The starting design was a 76-residue minibinder, modelled against the bacterial ribonuclease VapC.

Target: MRLIDSNVLVYVHDRTSPKQAVARGIVAGVLRGAEPGCVAVQNLSELYAVITNARRVAHPLAPADAARVVRLYWQSSRLTKLMPTVGTFGRFLDLLASTRASGADTFDAFLAATALEHGVTEVYTENTTHLERFGLRAINPFVS

Starting binder: QDVEDYLFSDDYPSLEEAVEEFLEDNDLEEILEDEEFRETMGSLYYRLENLGEDEFLIALEIAVTVNQFVERYRAQ

The predicted pose of the binder on its target:
Amino acid sequence: MRLIDSNVLVYVHDRTSPKQAVARGIVAGVLRGAEPGCVAVQNLSELYAVITNARRVAHPLAPADAARVVRLYWQSSRLTKLMPTVGTFGRFLDLLASTRASGADTFDAFLAATALEHGVTEVYTENTTHLERFGLRAINPFVS
Amino acid sequence: QDVEDYLFSDDYPSLEEAVEEFLEDNDLEEILEDEEFRETMGSLYYRLENLGEDEFLIALEIAVTVNQFVERYRAQ
């Protein structure tokens, strides 16, 4: 089972991106059962934040429309949702201590802690270096 | 078999045909006669075909809708 990082989900919803087709192929493959896949709830909250932000996307969605998109992922039975647990936070603190990550990098550490707590070790992402720092095997689907 | 297998494959010429085949294959075709289902799905197909809404998003919304009705009918 592989985690789908927020940047992949953003490309699914970015009609201006040449990466949209590859991103949609990954999500469609999970939805039709070709491979098992998951998202953390952190990925969904980040998706909402990015697609509503005019400084991040060329065609931002109104909050109501973005909430509808995120709710569709939340409601899908074919996409496993990873919830942080009390154990996730303990793992997160251990990751911070061992890597000395700080600032915005701590959000990648928390994502990695969430995935690892659920036994998920692989992630589709463009953010390969940062997630590998925290113990995930990163797969960039956009490189040939 | 889940409706997502039908909706996100390339095997059907339309999302409507994918839904109808899924329901028939799973002995759930009585859902096609449900008035609330027909109104909800009719709106989704209209948005796709007449309002130019994004097919990927409509397919995902259809999947959620169909799964909700399947759960209702199986719980009876």

The binder sat with its fifth helix across a largely helical patch of the target, making contact through F56, L57, L60, E61 and V64. From its first helix, F8 rested on the target's A28 and L31. Salt bridges tied binder D2 and D5 to target R78, and binder D54 to target R24.

All structures and effects here come from computational prediction and may not reflect real binding. Each variant was compared with the baseline, the best design up to that point.

## D54E and V64S

Adding D54E and V64S to the binder was predicted to weaken binding. E54 kept the salt bridge to target R24, while S64 replaced valine's packing against target Q75 with a hydrogen bond. Binder L60 also slipped off target L31. Reduced packing may explain the result, but neither change was isolated.

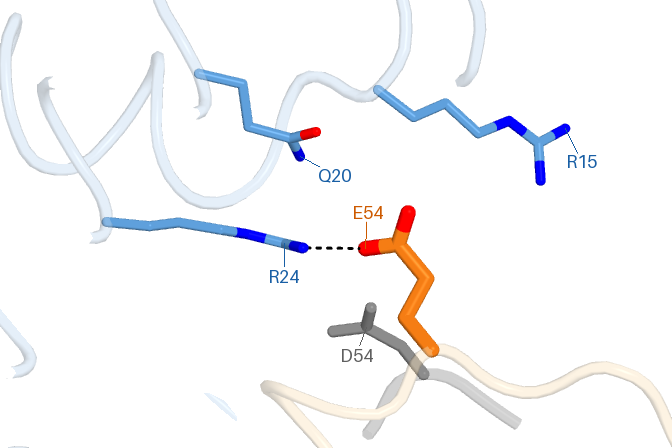
D54E near target R15, Q20 and R24, with the old side chain gray, the new one orange and target residues blue. Dashes in these pictures mark polar contacts in a single prediction; the text follows the consensus of the predictions, so the two can differ.

## E61K and V64N

When E61K and V64N were introduced, the modelled complex was weaker. K61 lay against target L72 as glutamate had, but the polar N64 only grazed L72, Q75 and S76. Either that looser fit or the charge reversal at 61 could have been responsible.

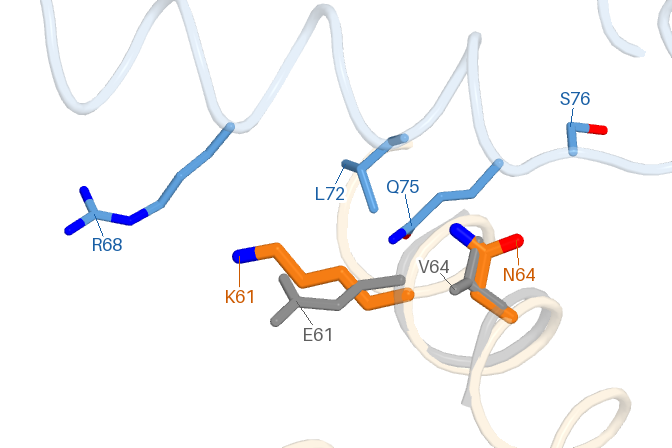
V64N and E61K with target R68, L72, Q75 and S76.

## E53D and F56L

Owing to E53D and F56L, the predicted complex weakened. Loop position 53 had no lasting target contact either way. The F56 ring had spanned target V12, R24 and V27, whereas the smaller leucine reached only R24, making it the likelier cause. The binder also shifted, pulling its F8 off target A28 and its L57 off V69.

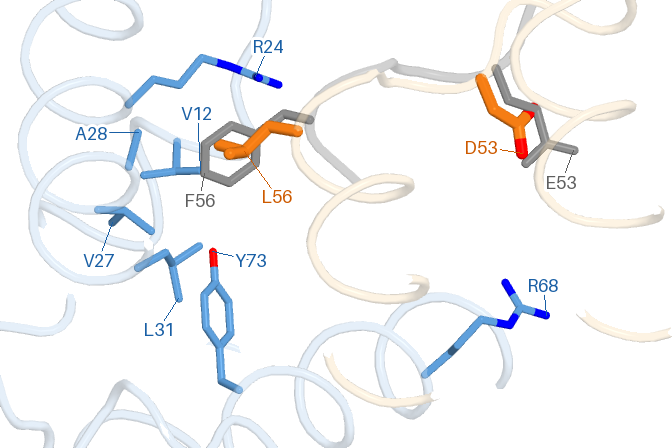
F56L and E53D with target residues including V12, R24 and V27.

## E21R

Adding E21R was expected to leave binding about the same. Neither side chain at this position in the binder's second helix engaged the target, which probably explains why reversing the charge mattered little. The change was not kept.

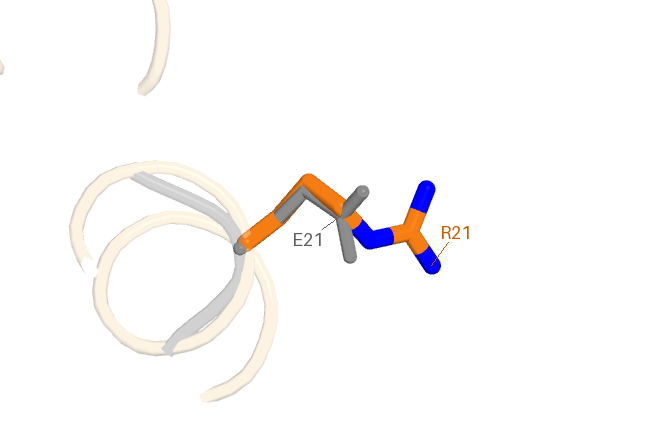
E21R, with no target residue close enough to draw.

## L57I

When L57I was introduced, the computed complex was tighter. Both side chains packed against target H13 and V69, so the contacts don't explain the gain, though isoleucine's branching near the backbone may have fitted better. This variant became the baseline.

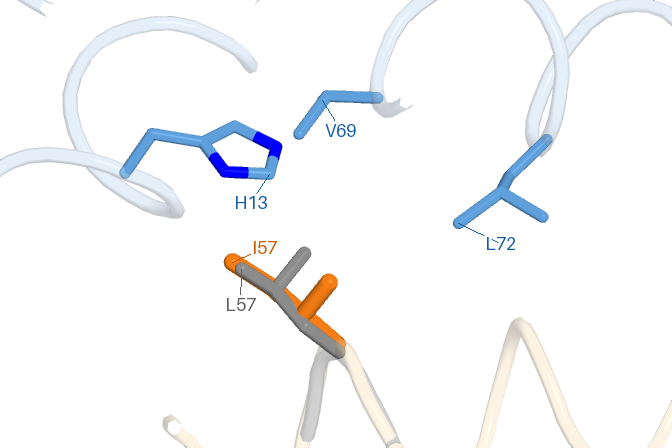
L57I with target H13, V69 and L72.

## F8Q and D54E

With F8Q and D54E, the predicted complex weakened greatly. E54 still paired with target R24, but the polar Q8 gave up phenylalanine's hold on the nonpolar A28 and L31. The binder shifted, and its D2 and E4 left target R78. New contacts along the fifth helix, including a salt bridge from E61 to target R68, apparently could not compensate.

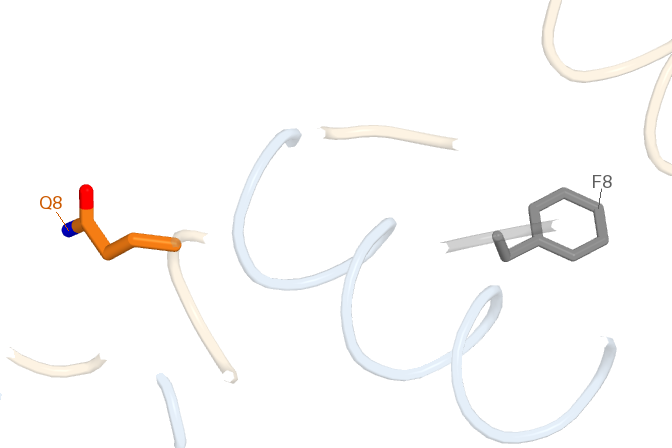
F8Q, with the old binder laid onto the new pose and no target residue close enough to draw.

## D54E and E61G

Adding D54E and E61G was predicted to make binding much weaker. The binder could not be placed with confidence, so its contacts were unknown. Glycine removed the side chain that had rested on target L72 and tends to destabilize helices, making E61G a plausible but unproven cause.

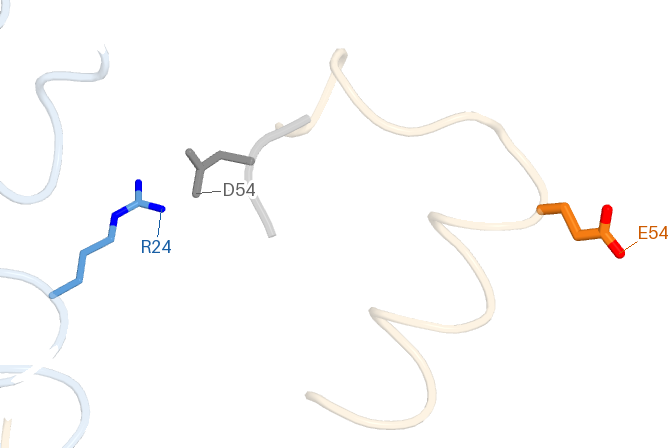
D54E near target R24, with the variant laid onto the earlier design's pose.

## D54Q

When D54Q was introduced alone, the modelled complex was far weaker. The salt bridge to target R24 became a hydrogen bond from a neutral amide, and a new bridge between binder E61 and target R68 did not rescue it. This suggested that R24 needs a negatively charged partner.

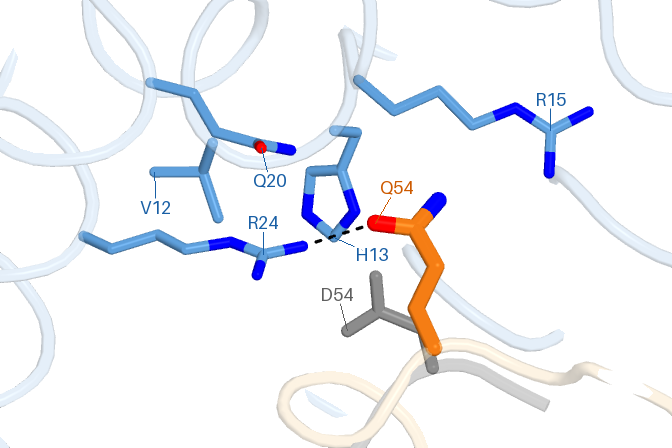
D54Q with target V12, H13, R15, Q20 and R24.

## D5E and L60W

Owing to D5E and L60W, the predicted complex strengthened. Tryptophan kept leucine's contacts with target L31, L72 and Y73, extended to V27, and hydrogen-bonded to S76. Its broad ring, with a donor nitrogen, seemed well suited to a hydrophobic patch with a polar edge.

Position 5 traded its salt bridge with target R78 for packing against R32. Binder E4, I57 and V64 lost contact with target R78, H13 and L72, respectively. Both changes entered the baseline, their separate contributions unresolved.

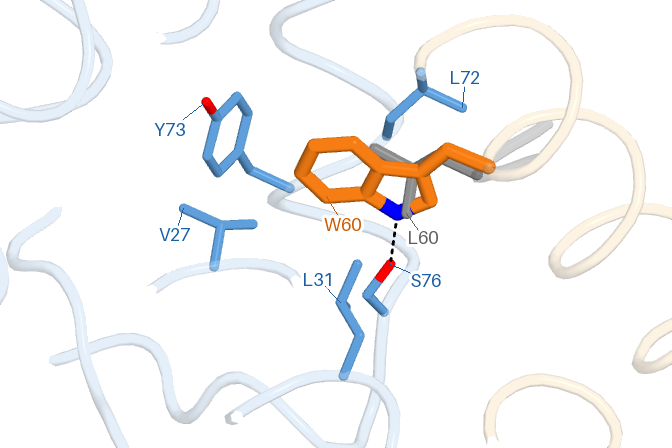
L60W with target V27, L31, L72, Y73 and S76.

## E4R

Adding E4R was expected to weaken binding. Arginine kept glutamate's contact with target L31 and added hydrogen bonds to S76 and S77, but it pressed a positive charge against R78. Binder W60 lost its bond to S76, and V64 left target Q75. Repulsion and these disturbed contacts probably outweighed the new bonds.

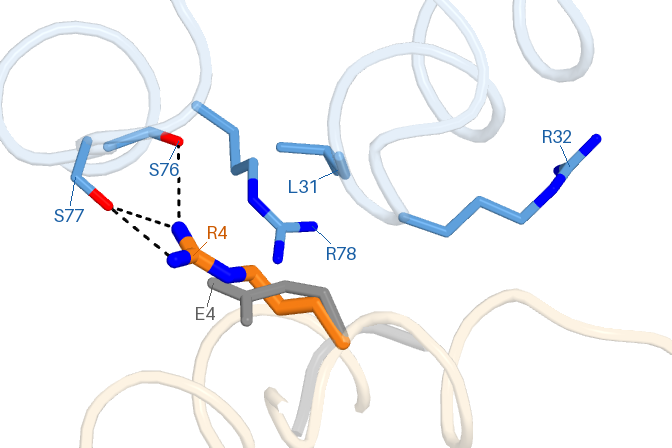
E4R with target L31, R32, S76, S77 and R78.

## W60L and E71Q

When W60L and E71Q were introduced, the computed complex was weaker. Leucine held target L72 and Y73 but lost V27, L31 and the hydrogen bond to S76, although binder E4 and V64 regained R78 and L72. Position 71 stayed clear of the target, so losing the tryptophan was the likelier cause.

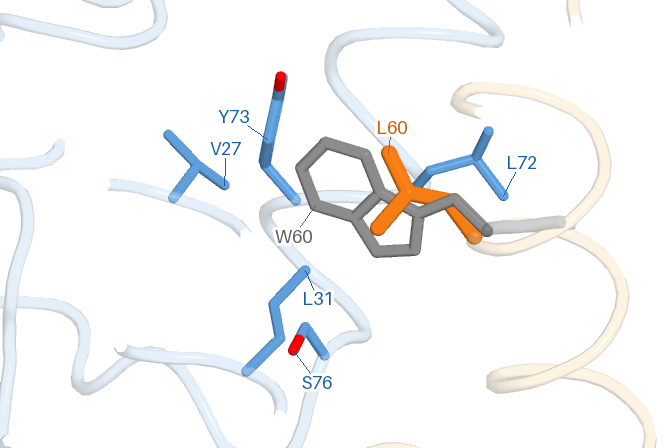
W60L with target V27, L31, L72, Y73 and S76.

## D2E and F56L

With D2E and F56L, the predicted complex weakened sharply. The binder adopted a different pose, in which position 2 paired with target R15 instead of R78. Position 56 left R24, V27 and A28 for L31, L72 and Y73, the patch W60 had occupied. Both F56L variants moved, hinting that the ring helped set the binder's position.

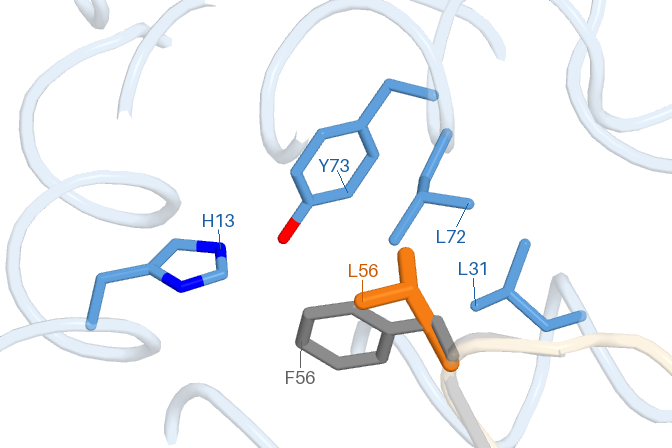
F56L with target H13, L31, L72 and Y73, with the old binder laid onto the new pose.

## E5Q and D54N

Adding E5Q and D54N was predicted to make binding far weaker. Q5 lay against target R32 as before, while N54 offered R24 only a hydrogen bond. Asparagine has nearly aspartate's shape, so this echo of D54Q pointed to the missing charge, though E5Q may have contributed.

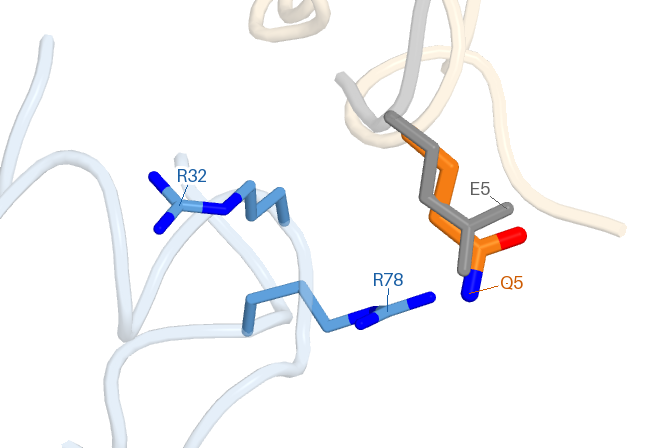
E5Q with target R32 and R78.

## E4A and D54E

When E4A and D54E were introduced, the modelled complex was about as tight as before. Alanine still met target L31, E54 preserved the salt bridge to R24, and binder W60 picked up target L79. Glutamate thus seemed tolerable at 54, casting suspicion on its companion changes in earlier variants. The baseline stayed as it was.

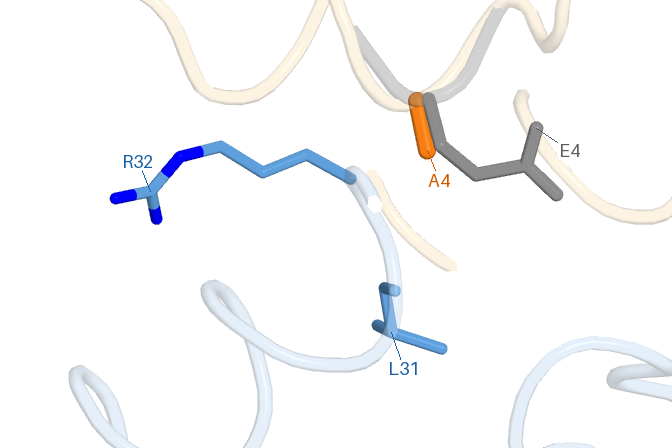
E4A with target L31 and R32.

## D2S and E5Y

Owing to D2S and E5Y, the predicted complex strengthened. Serine replaced aspartate's packing and salt bridge at target R78 with a hydrogen bond, and tyrosine only brushed R32, where glutamate had packed. These lighter contacts don't explain the gain, and neither change could be credited alone. Both were carried forward.

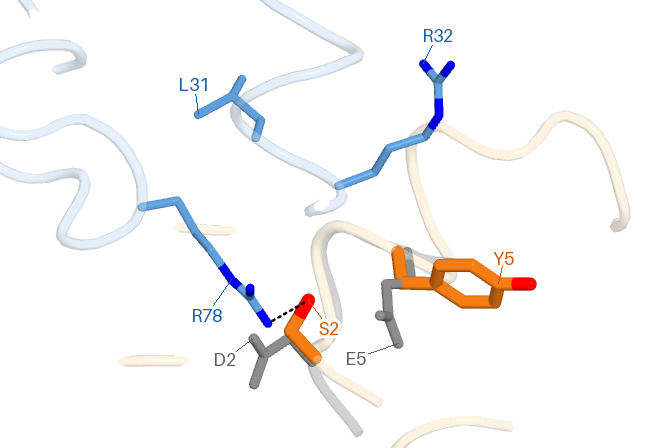
D2S and E5Y with target L31, R32 and R78.

## Y5D and W60L

Adding Y5D and W60L was expected to weaken binding greatly. D5 restored the salt bridge to target R78, but L60 lost tryptophan's reach to V27 and its bond to S76. Renewed packing by binder F56, I57 and V64 did not compensate. As before, removing W60 accompanied a setback, though Y5D may have shared the blame.

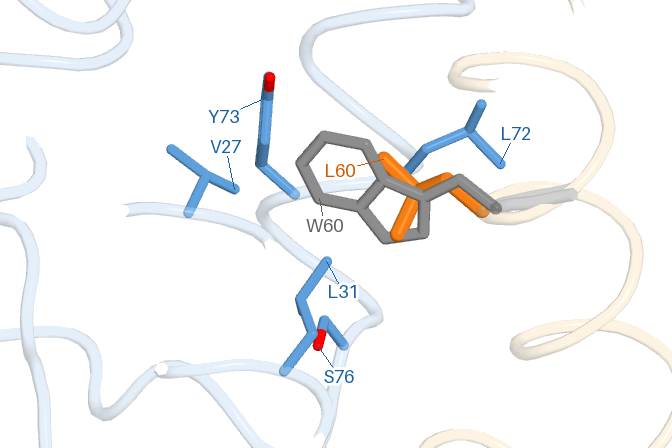
W60L with target V27, L31, L72, Y73 and S76.

## What the predictions favor

The best design carried D2S, D5Y, L57I and L60W. It had a confidently modelled interface and was predicted to bind far better than the start.

Final binder: QSVEYYLFSDDYPSLEEAVEEFLEDNDLEEILEDEEFRETMGSLYYRLENLGEDEFIIAWEIAVTVNQFVERYRAQ

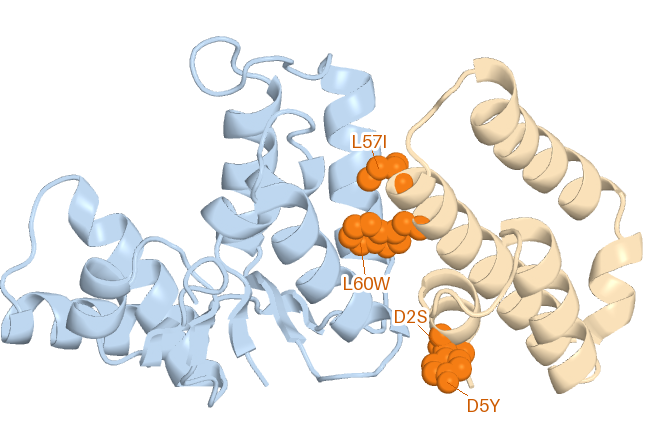
The whole final complex, with the target pale blue, the binder pale orange and side chains that differ from the start as orange spheres.

The predictions favored aromatic side chains over the target's hydrophobic patch: F8 on A28 and L31, F56 on R24, V27 and A28, and W60 across V27, L31, L72 and Y73, with a hydrogen bond to S76. They also favored an acid at binder position 54, opposite target R24, with aspartate the safer choice. Isoleucine was preferred at 57, although it kept no steady contact in the final model. V64 against target Q75 and E61 against L72 looked worth retaining, while target R78 did not appear to need a salt bridge.

The changes to avoid were neutral amides at 54 and arginine at 4, beside target R78. On evidence from paired changes, the predictions also disfavored leucine at 56 or 60, glutamine at 8, glycine or lysine at 61, and small polar side chains at 64.